# Tuning a helical minibinder against an FCD domain-containing protein

The surface covered by the binder was a mostly helical patch on an FCD domain-containing protein from Saccharospirillum. Alanines and larger hydrophobic side chains ran through the patch, with lysines, glutamates and an arginine among and around them, and short stretches of loop at one end. The binder was a 71-residue miniprotein that laid two helices against this surface.

Target sequence: MKAERMSDQVARVVEKAITEGQYPVGSQLPPERELAVKLGVSRPTLRQALGTLAARGWLESRQGGGHRVCQHLGDGFSDPLLALLSTDKDYQYDILEYRNALEGMAAWYAALRATDADRHRLRACVAELERSHQAGNAAEQARADAEFHLAIAEASHNAVLLHNMKALFKVLASSIAESVFQIAGKGDTADRLLEQHQRLLEAIMSGDAVAAQQASQTHLGFVESCLNESHRQGRQRQRGLQAFKVMPG

Starting binder sequence: GKEELEAKLEYLKQRVKGLYIEIFDVMDKKMDVPPDSELGIKYQARYDALNKEIARLKREWMKTKRELEAL

A model of the two together, with the target as the first chain:
């Protein structure tokens, strides 16, 4: 047992502030001098604490000084890959390809390995998707969508797969949040997404791993087609609007 | 005015993004404990509270957007 350094205590204080939303994801922290005064610590102590947080993937150090809160916090991916995935929209199709592989295998193993408790949870997730669809609430639909896909990963009983799915969805959280503010989606799109989720559930419940994987791939293929359509529309408007905002999962 | 309403829309959007980060953290913690345990009940309550706050902020955003469009 060793005594905790002041810099470690400061790191936890800053970490808590980030977690509690005082410094939002992607935001810039105050300058070191100002932050050190606010926290009542020396600048060297603060600098060491911020360096520790940067090494843990909580902060990004900037050319010219200062720190920015990372888009993904406390994840299991390596820092360079996750930084690339979270900050460069040109990788959105790469992410979708990765999702297709992960979620396809999650569905495959869920069909083979789901327990009765898993099946109960999966049914509850789809019931929530149905309720949120009927209510027309895009925010609830996005949350229920993410919960369903994570429940499939849990039912796969592959701890590494589940860990990576959780980390991936934390990276995607900002993109999912953005879709809450995009109301221009078609009702037909929402209907198709629900139908696909229902078919994916049915395939998993049947214990047919091939059917479950194919249902997952069909769903993500539809997500890709919606992303392509939004990019075509984006060329007519402004580059700031992204197709992936419409397709949370 | 217009600038004030636009700033409010951006503020509300950023608030919701932060809450989604927390939602995924809570979902992770919920999955690690039995749902009928003391911790499971606590995490579910936090999940529900976050969802209610997101819904409230979304409604405020919609109201503010309508006010902006009326100008």
């Amino acid at each position: 047992m060793k005594a905790e350094r002041m810099s470690d205590q400061v790191a936890r204080v800053v970490e808590k502030a980030i977690t509690e939303g005082q410094y939002p994801v992607g935001s810039q922290l105050p300058p070191e001098r100002e932050l050190a005064v606010k926290l009542g610590v020396s600048r060297p102590t603060l600098r060491q604490a911020l360096g520790t947080l940067a090494a843990r993937g909580w902060l990004e150090s900037r050319q010219g000084g200062g720190h920015r809160v990372c888009q993904h916090l406390g994840d299991g991916f390596s820092d360079p890959l996750l930084a690339l995935l979270s900050t460069d929209k040109d990788y959105q199709y790469d992410i979708l390809e990765y999702r297709n592989a992960l979620e396809g295998m999650a569905a495959w193993y869920a069909a083979l390995r789901a327990t009765d408790a898993d099946r109960h949870r999966l049914r509850a997730c789809v019931a929530e998707l149905e309720r949120s669809h009927q209510a027309g609430n895009a925010a609830e639909q996005a949350r229920a969508d993410a919960e369903f896909h994570l429940a499939i990963a849990e039912a796969s009983h592959n701890a590494v797969l589940l860990h990576n799915m959780k980390a991936l969805f934390k990276v995607l959280a900002s993109s999912i949040a953005e879709s809450v503010f995009q109301i221009a989606g078609k009702g037909d799109t929402a209907d198709r997404l629900l139908e696909q989720h229902q078919r994916l559930l049915e395939a998993i419940m049947s214990g047919d791993a091939v059917a479950a994987q194919q249902a997952s791939q069909t769903h993500l293929g539809f997500v890709e087609s919606c992303l392509n359509e939004s990019h075509r529309q984006g060329r007519q408007r402004q580059r700031g609007l992204q197709a992936f905002k419409v397709m949370p999962g | 005015g217009k600038e004030e309403l636009e700033a409010k829309l951006e503020y509300l959007k950023q608030r919701v993004k932060g809450l989604y980060i927390e939602i995924f953290d809570v979902m992770d913690k919920k999955m690690d404990v039995p749902p009928d345990s003391e911790l499971g009940i606590k995490y579910q309550a936090r999940y529900d509270a976050l969802n209610k706050e997101i819904a409230r902020l979304k409604r405020e955003w919609m109201k503010t957007k309508r006010e902006l469009e009326a100008l």

In the starting design, the binder's first helix placed Tyr20 and Phe24 on the middle of the patch, while its Asp25, Asp28 and Asp32 paired with target lysines. The second helix reached target Arg143 and Glu147 and, farther along, target Val180 and Phe181.

All structures and changes in binding described here were computed, and none was measured. Each mutant was built from the best binder so far, called the reference, and compared with it.

## 1. p.Phe24Ile + p.Tyr47Lys

The double mutant p.Phe24Ile + p.Tyr47Lys underperformed the starting design in silico. In the binder's first helix, Phe24 had rested against target Ala146, Leu150, Phe169, Ala173 and Ile176, and in the second, Tyr47 had hydrogen-bonded to target Glu147.

The mutant could not be placed reliably on the target, so its contacts were unknown. Removing either aromatic ring might have loosened the fit, but the pairing hid their separate effects. The starting design remained the reference.

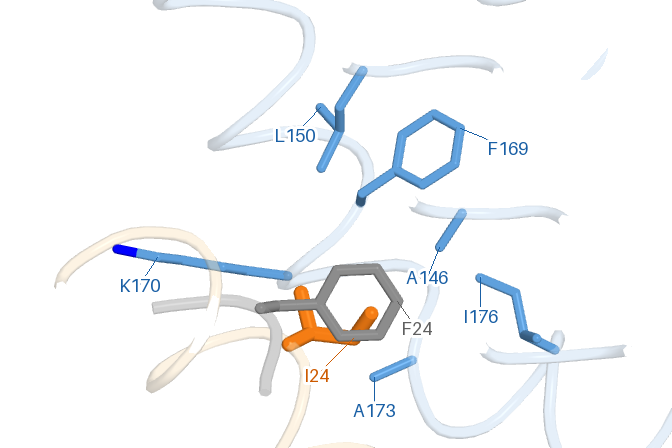
Close-up of p.Phe24Ile, with the old side chain in gray, the new one in orange, and target residues including Leu150, Phe169 and Ile176 in blue. Here and below, any dashes link polar atoms that lie close in one sampled model; the text goes by what most predictions agree on, which may be fewer bonds.

## 2. p.Lys17Val + p.Asp28Glu

With p.Lys17Val + p.Asp28Glu, the modelled interaction got weaker, and the pair was dropped. Both positions lay in the first helix, where Lys17 had touched target Ala177 and formed a salt bridge with target Glu178, and Asp28 had paired with target Lys166 and Lys170.

No trustworthy arrangement of the new complex emerged. Valine cannot form a salt bridge and is a modest helix former, while glutamate keeps its charge but carries it farther out. Either change could have contributed.

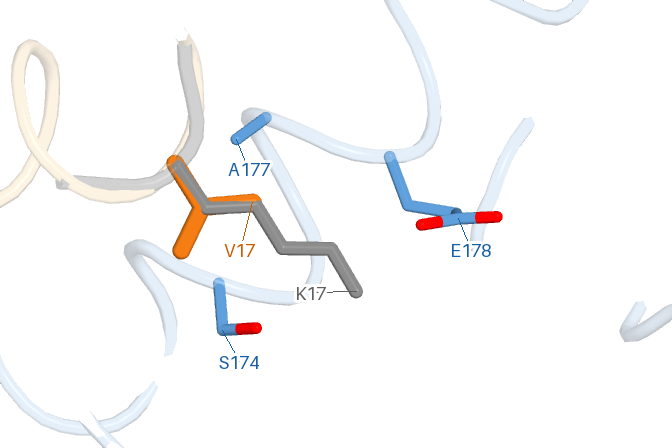
The p.Lys17Val site near target Ser174, Ala177 and Glu178, with the mutant overlaid on the earlier design's pose.

## 3. p.Asp25Pro

The mutation p.Asp25Pro was predicted to weaken binding and was not kept. Binder Asp25 had formed a salt bridge from the first helix to target Lys170, whereas the proline mutant's position on the target was uncertain. Besides removing the charge, proline lacks the backbone amide hydrogen on which a helix relies, so it may have distorted a segment that faced the target.

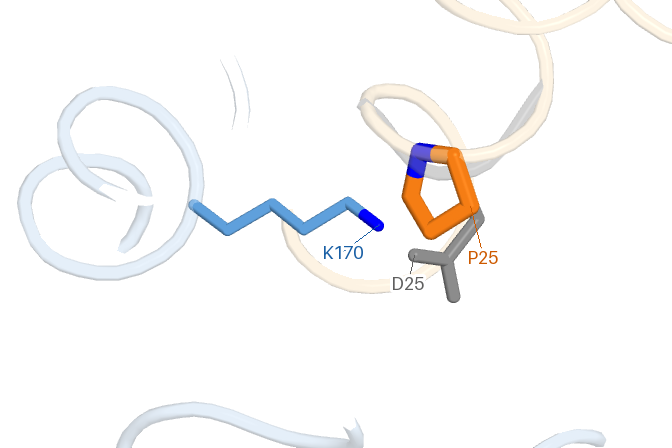
The p.Asp25Pro site beside target Lys170, with the mutant superimposed on the earlier design's pose.

## 4. p.Lys58Phe

A large predicted gain came from p.Lys58Phe. In the second helix, Lys58 had lain against target Val180 and Phe181 and hydrogen-bonded to the backbone of that valine. Phenylalanine gave up the bond, kept both neighbors, and also reached target Asn137, Ala138, Ala139 and Ala184.

The binder shifted, bringing its Tyr20 against target Ala142, its Ile23 against target Arg143, and its Ala55 backbone into a hydrogen bond with target Asn137. Packing was lost between binder Lys13 and target Glu178, and between binder Tyr20 and target Val180. A broad ring probably filled this largely nonpolar recess better than a flexible, charged chain, which is costly to take out of water. The mutant became the reference.

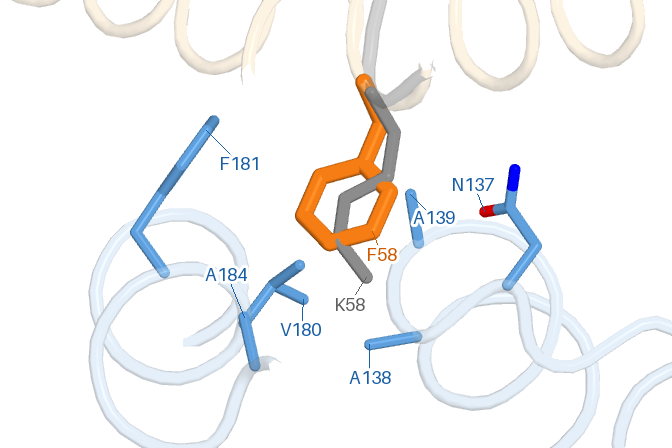
The p.Lys58Phe site among target Asn137, Ala138, Ala139, Val180, Phe181 and Ala184, with the old binder overlaid on the new pose.

## 5. p.Ile54Met

The p.Ile54Met mutant outperformed the reference in silico. One turn from binder Phe58, Ile54 had only grazed target Ala139, and methionine settled against it. The binder moved again, and its Tyr47 gained packing with target Glu147 while losing a hydrogen bond to target Arg143.

Methionine is longer than isoleucine and unbranched, which plausibly let it close a small gap while keeping the spot hydrophobic. It was carried forward with Phe58.

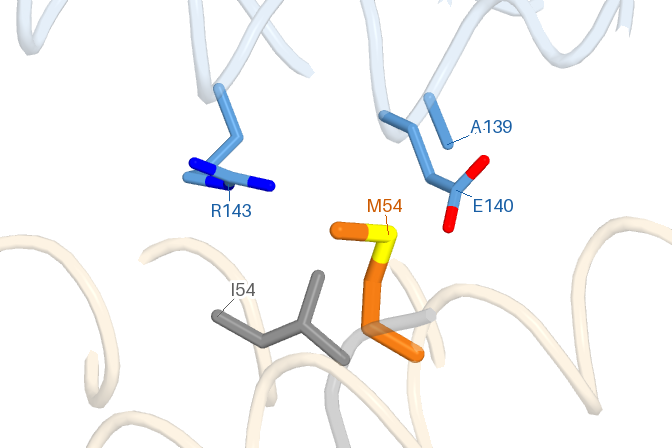
Close-up of p.Ile54Met with target Ala139, Glu140 and Arg143.

## 6. p.Glu53Arg

Reversing a charge with p.Glu53Arg left predicted binding about the same. Neither side chain made a lasting contact with the target from this second-helix position, which probably explained the tolerance. Binder Tyr20 lost its packing against target Ala142 at no evident cost, and the reference kept Glu53.

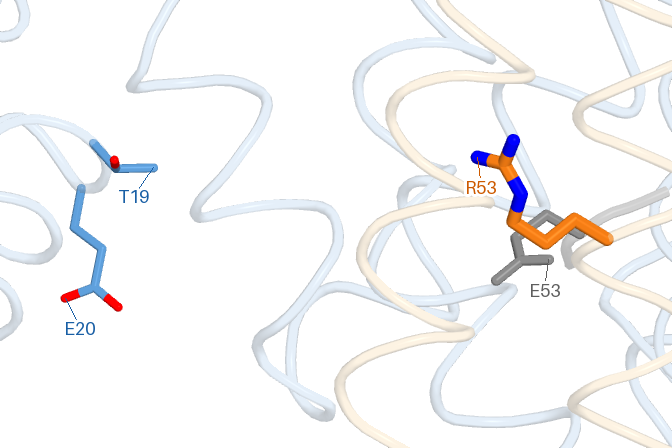
Close-up of p.Glu53Arg with the target's Thr19 and Glu20.

## 7. p.Lys29Phe + p.Met31Gly

Combining p.Lys29Phe + p.Met31Gly in the first helix gave a predicted loss. Binder position 29 had no stable partner on the target before or after. Met31, however, had leaned on target Leu150, Glu154 and Lys166, and glycine merely brushed that lysine. As the binder repositioned, its Tyr20 met target Arg143 and its Asp25 lost the salt bridge to target Lys170.

Lost packing and the flexibility of glycine offered a likely explanation, although an effect of the new phenylalanine could not be excluded. Neither mutation was retained.

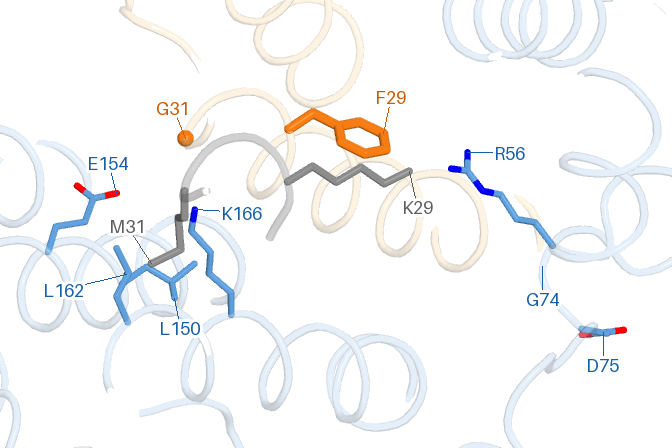
Close-up of p.Lys29Phe + p.Met31Gly with target residues including Leu150, Glu154, Leu162 and Lys166.

## 8. p.Ile21Lys + p.Asn51Tyr

The modelled interaction weakened with p.Ile21Lys + p.Asn51Tyr. In the first helix, Lys21 made fuller contact with target Ala173 than isoleucine had. In the second, Tyr51 still lay against target Arg143 but lacked the hydrogen bond that asparagine had made to it.

In the altered pose, binder Lys17 gained packing with target Ser174 and Glu178. Binder Tyr20 reached target Ala173 but left Ala139 and Ala142, giving up its bond to the target backbone. The added contacts apparently did not repay the lost ones, though neither mutation could be blamed alone. The reference stood.

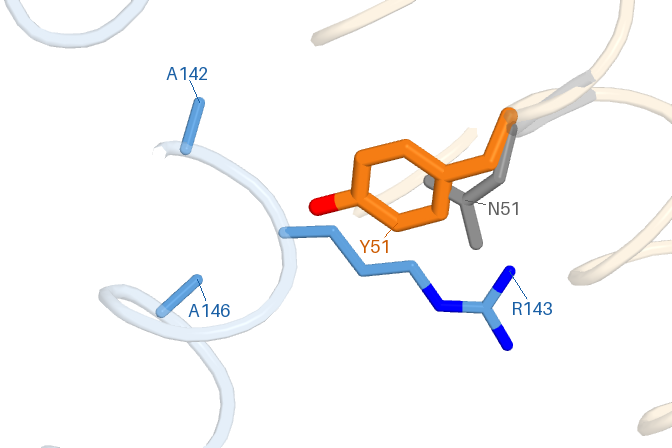
The p.Asn51Tyr site near target Ala142, Arg143 and Ala146, with the old binder overlaid on the new pose.

## 9. p.Glu53Ser

The p.Glu53Ser mutant roughly matched the reference in silico and was not adopted. Serine, like glutamate and arginine, found no persistent target contact here. Negative, positive and small neutral side chains had now performed alike, suggesting that binder position 53 contributed little to the interface.

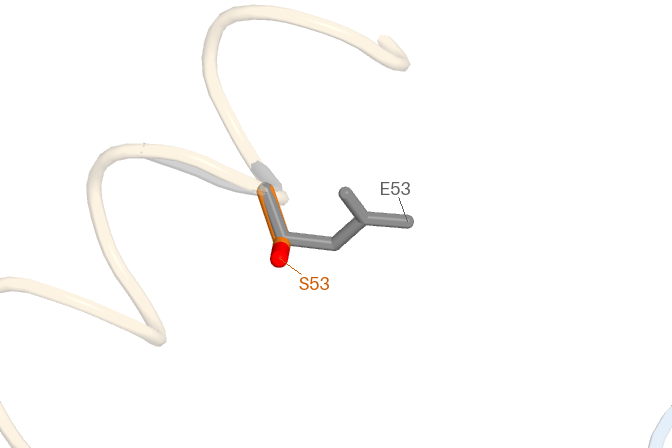
The p.Glu53Ser site, with the old binder overlaid on the new pose and no target residue near enough to draw.

## 10. p.Met31Asp + p.Trp61Gly

A large predicted loss followed p.Met31Asp + p.Trp61Gly, and both were discarded. Binder Met31 had covered target Leu150, Glu154 and Lys166 at one end of the interface, while Trp61, in the second helix, had rested on target Phe181 at the other.

The mutant had no dependable pose. Aspartate might have been repelled by target Glu154, and glycine removed a large ring while probably loosening its helix. Disturbing both ends together may have accounted for the size of the loss.

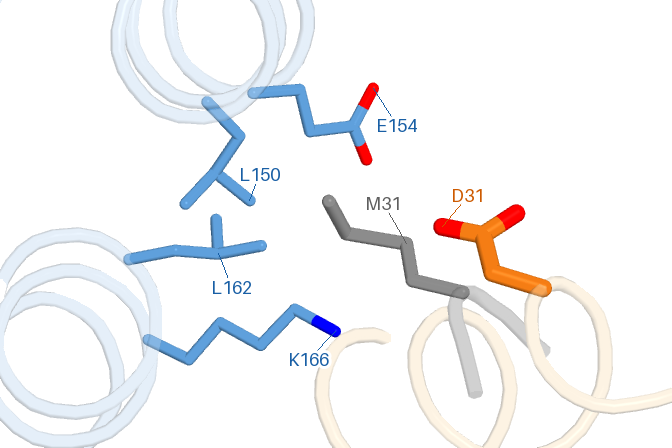
Close-up of p.Met31Asp with target Leu150, Glu154, Leu162 and Lys166.

## 11. p.Glu22Gln + p.Leu50Val

The pair p.Glu22Gln + p.Leu50Val was predicted to weaken binding and was set aside. Neither position, one in each binder helix, steadily engaged the target in either form. Elsewhere, binder Tyr20 gained contact with target Val180, while salt bridges disappeared between binder Asp25 and target Lys170 and between binder Lys30 and target Glu147.

Contacts at the mutated sites did not explain the result. An indirect effect was possible, since valine suits a helix less well than leucine.

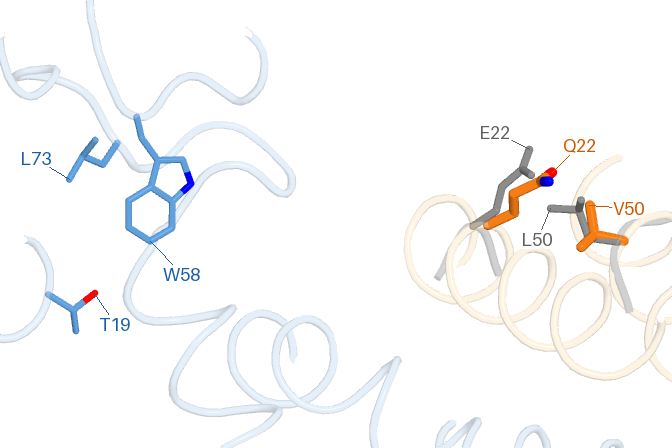
Close-up of p.Glu22Gln + p.Leu50Val with the target's Thr19, Trp58 and Leu73.

## 12. p.Phe24Val + p.Phe58Asp

The mutant p.Phe24Val + p.Phe58Asp underperformed in silico by a wide margin. Binder Val24 retained target Phe169, Lys170 and Ala173 but no longer reached Ala146 or Ile176. Binder Asp58 touched target Asn137 and Ala139 and hydrogen-bonded to the backbone of Ala138 and Ala139, yet lost Val180, Phe181 and Ala184.

The pose changed, with binder Tyr20 moving its hydrogen bond from the backbone of target Ala139 to that of Ala142, and binder Met31 leaving target Lys166. New polar bonds at position 58 may have been a poor exchange for the ring's packing, but this mutant could not separate the two mutations. The reference was unchanged.

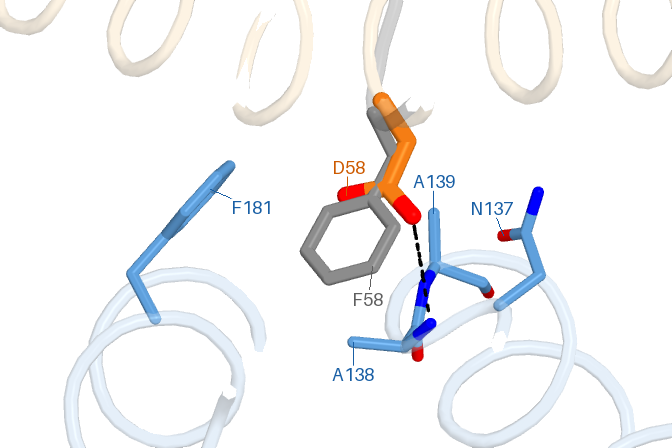
The p.Phe58Asp site near target Asn137, Ala138, Ala139 and Phe181, with the old binder overlaid on the new pose.

## 13. p.Tyr20Glu

With p.Tyr20Glu alone, the modelled interaction got much weaker, so tyrosine stayed. From the first helix, Tyr20 had nestled against target Ala139, Ala142 and Ala177 and hydrogen-bonded to the backbone of Ala139. The mutant's placement was too uncertain to assign contacts. Glutamate probably fitted poorly because it offered neither a ring nor a hydroxyl donor and would have brought a charge among alanines.

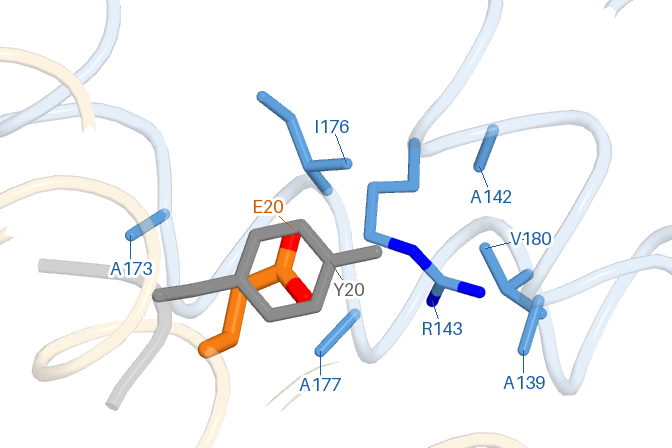
Close-up of p.Tyr20Glu with target residues including Ala139, Ala142, Arg143 and Ala177.

## 14. p.Phe24Val + p.Asp28Ile

Together, p.Phe24Val + p.Asp28Ile were predicted to strengthen binding. Binder Val24 touched only target Ala173, giving up Ala146, Phe169, Lys170 and Ile176. A turn along the first helix, Ile28 stayed against target Lys166 and Lys170 without aspartate's salt bridges. The binder shifted, and its Tyr20 left target Ala139, bonded to the backbone of Ala142 and gained packing with Arg143 and Ala173. Binder Lys30 lost its salt bridge to target Glu147.

Lysine has a long hydrocarbon stem, which may have given isoleucine a good nonpolar surface, and the smaller valine may have allowed the helix to resettle. Valine had also appeared in a much weaker modelled complex, and neither mutation was tested alone, so the credit belonged to the pair. Both entered the reference.

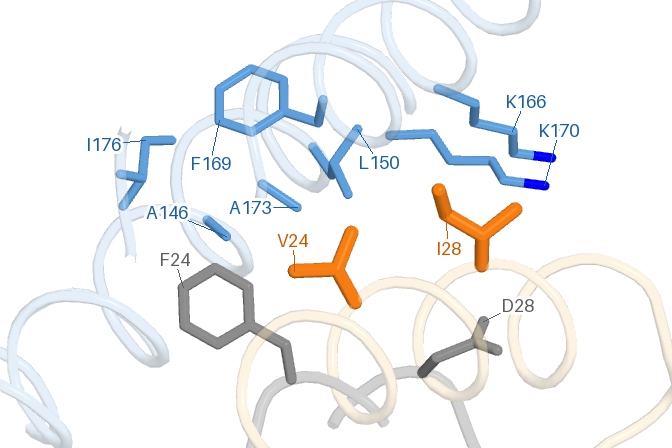
Close-up of p.Phe24Val + p.Asp28Ile with target residues including Lys166, Phe169, Lys170 and Ala173.

## 15. p.Gly18Glu

No appreciable change in predicted binding came from p.Gly18Glu. This first-helix position held no regular contact with the target as either residue. Glutamate generally favors a helix more than glycine does, but no benefit showed here, and the reference kept Gly18.

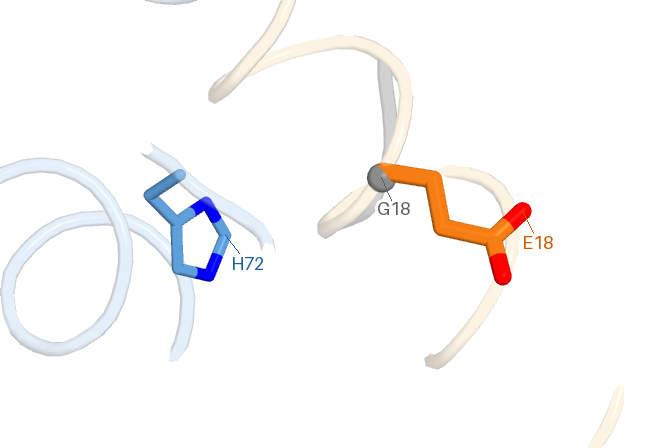
Close-up of p.Gly18Glu with target His72.

## 16. p.Phe58Gly

Removing a side chain with p.Phe58Gly produced a predicted loss. Phenylalanine had spanned the target recess from Asn137, Ala138 and Ala139 to Val180, Phe181 and Ala184, whereas glycine only skimmed Asn137 and Ala139.

Binder Met54 gained contact with target Arg143, but binder Tyr20 lost its packing on that arginine and binder Asn51 its hydrogen bond to it. Tyr20 also let go of the backbone of target Ala142. This single mutation suggested that the ring both filled the recess and steadied nearby contacts. Phe58 was retained.

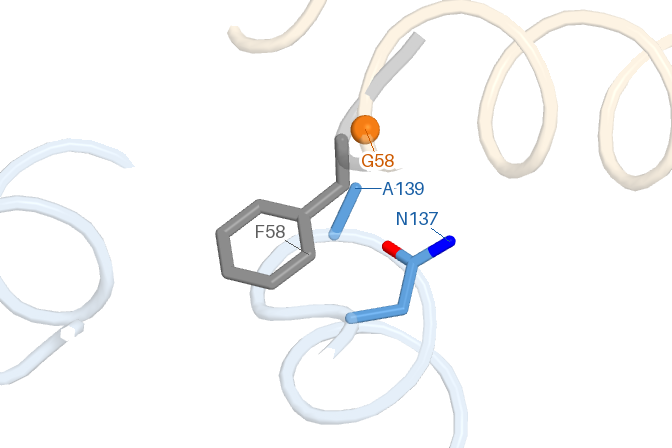
The p.Phe58Gly site beside target Asn137 and Ala139, with the old binder overlaid on the new pose.

## 17. p.Tyr11Met

The modelled interaction was essentially unchanged by p.Tyr11Met, which was not carried forward. Neither residue consistently touched the target from this early part of the first helix. Unlike the binder's Tyr20, this tyrosine seemed replaceable, presumably because it lay outside the interface.

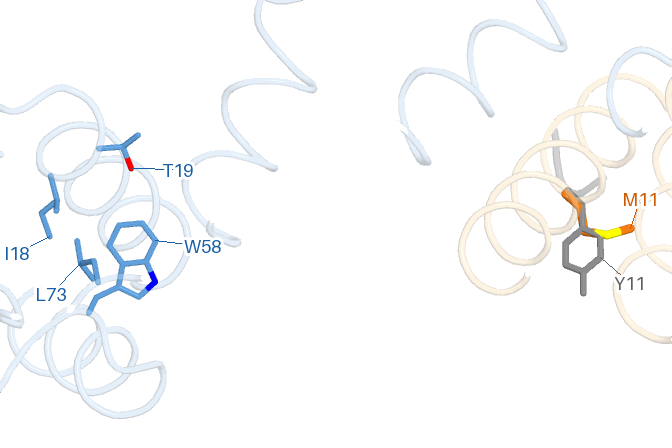
Close-up of p.Tyr11Met with the target's Ile18, Thr19, Trp58 and Leu73.

## 18. p.Arg15Lys

In silico, p.Arg15Lys performed about as well as the reference. The exchange preserved a positive charge at a first-helix position where neither side chain had a sustained target contact, so there was probably little to disturb. The reference kept Arg15.

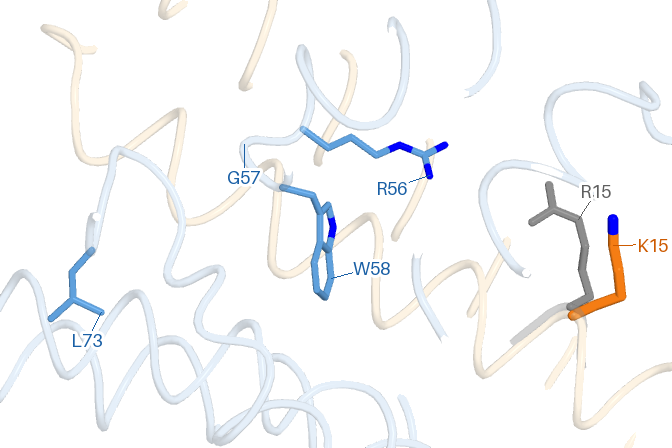
Close-up of p.Arg15Lys with the target's Arg56, Gly57, Trp58 and Leu73.

## The final design and what the target favored

The best design overall carried p.Phe24Val + p.Asp28Ile + p.Ile54Met + p.Lys58Phe. It far outperformed the starting binder in silico, and its interface was predicted with confidence.

Final binder sequence: GKEELEAKLEYLKQRVKGLYIEIVDVMIKKMDVPPDSELGIKYQARYDALNKEMARLFREWMKTKRELEAL

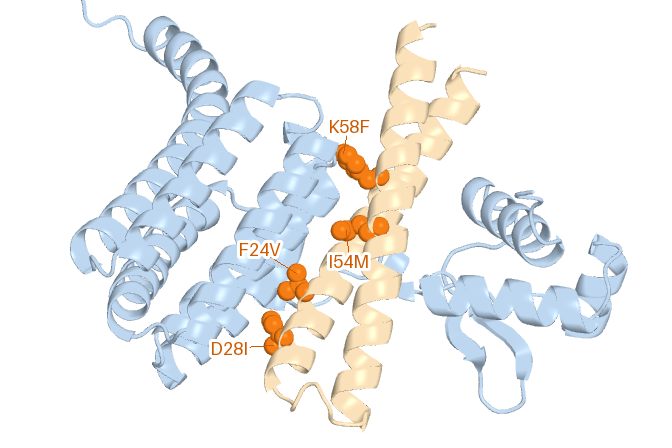
The whole final complex, with the target in pale blue, the binder in pale orange, and side chains that differ from the start as orange spheres.

The predictions most clearly favored two aromatic anchors on the binder. Phenylalanine at position 58 filled the recess between target Ala139 and Phe181, and tyrosine at position 20 lay among target alanines while bonding to the backbone. Methionine was preferred to isoleucine at position 54, where it reached target Ala139. A small hydrophobic valine at 24 and an isoleucine at 28, against the target lysines, were favored as a pair.

Support for other binder positions was less direct, coming from double mutants. The favored design kept large nonpolar side chains at either end, Met31 and Trp61, along with hydrogen bonds from Tyr47 to target Glu147 and from Asn51 to target Arg143. It also kept complementary charges, whose separate contributions were not established: binder Lys13 and Lys17 faced target Glu178, and binder Asp25 and Asp32 faced target Lys170 and Lys166, respectively.

The predictions argued against a charge at either aromatic anchor, glycine in place of a packing side chain, and proline within the contact helix. Single mutations at binder positions 11, 15, 18 and 53 made little difference. Overall, the models favored well-fitted nonpolar contact across this patch, with hydrogen bonds and salt bridges retained around it.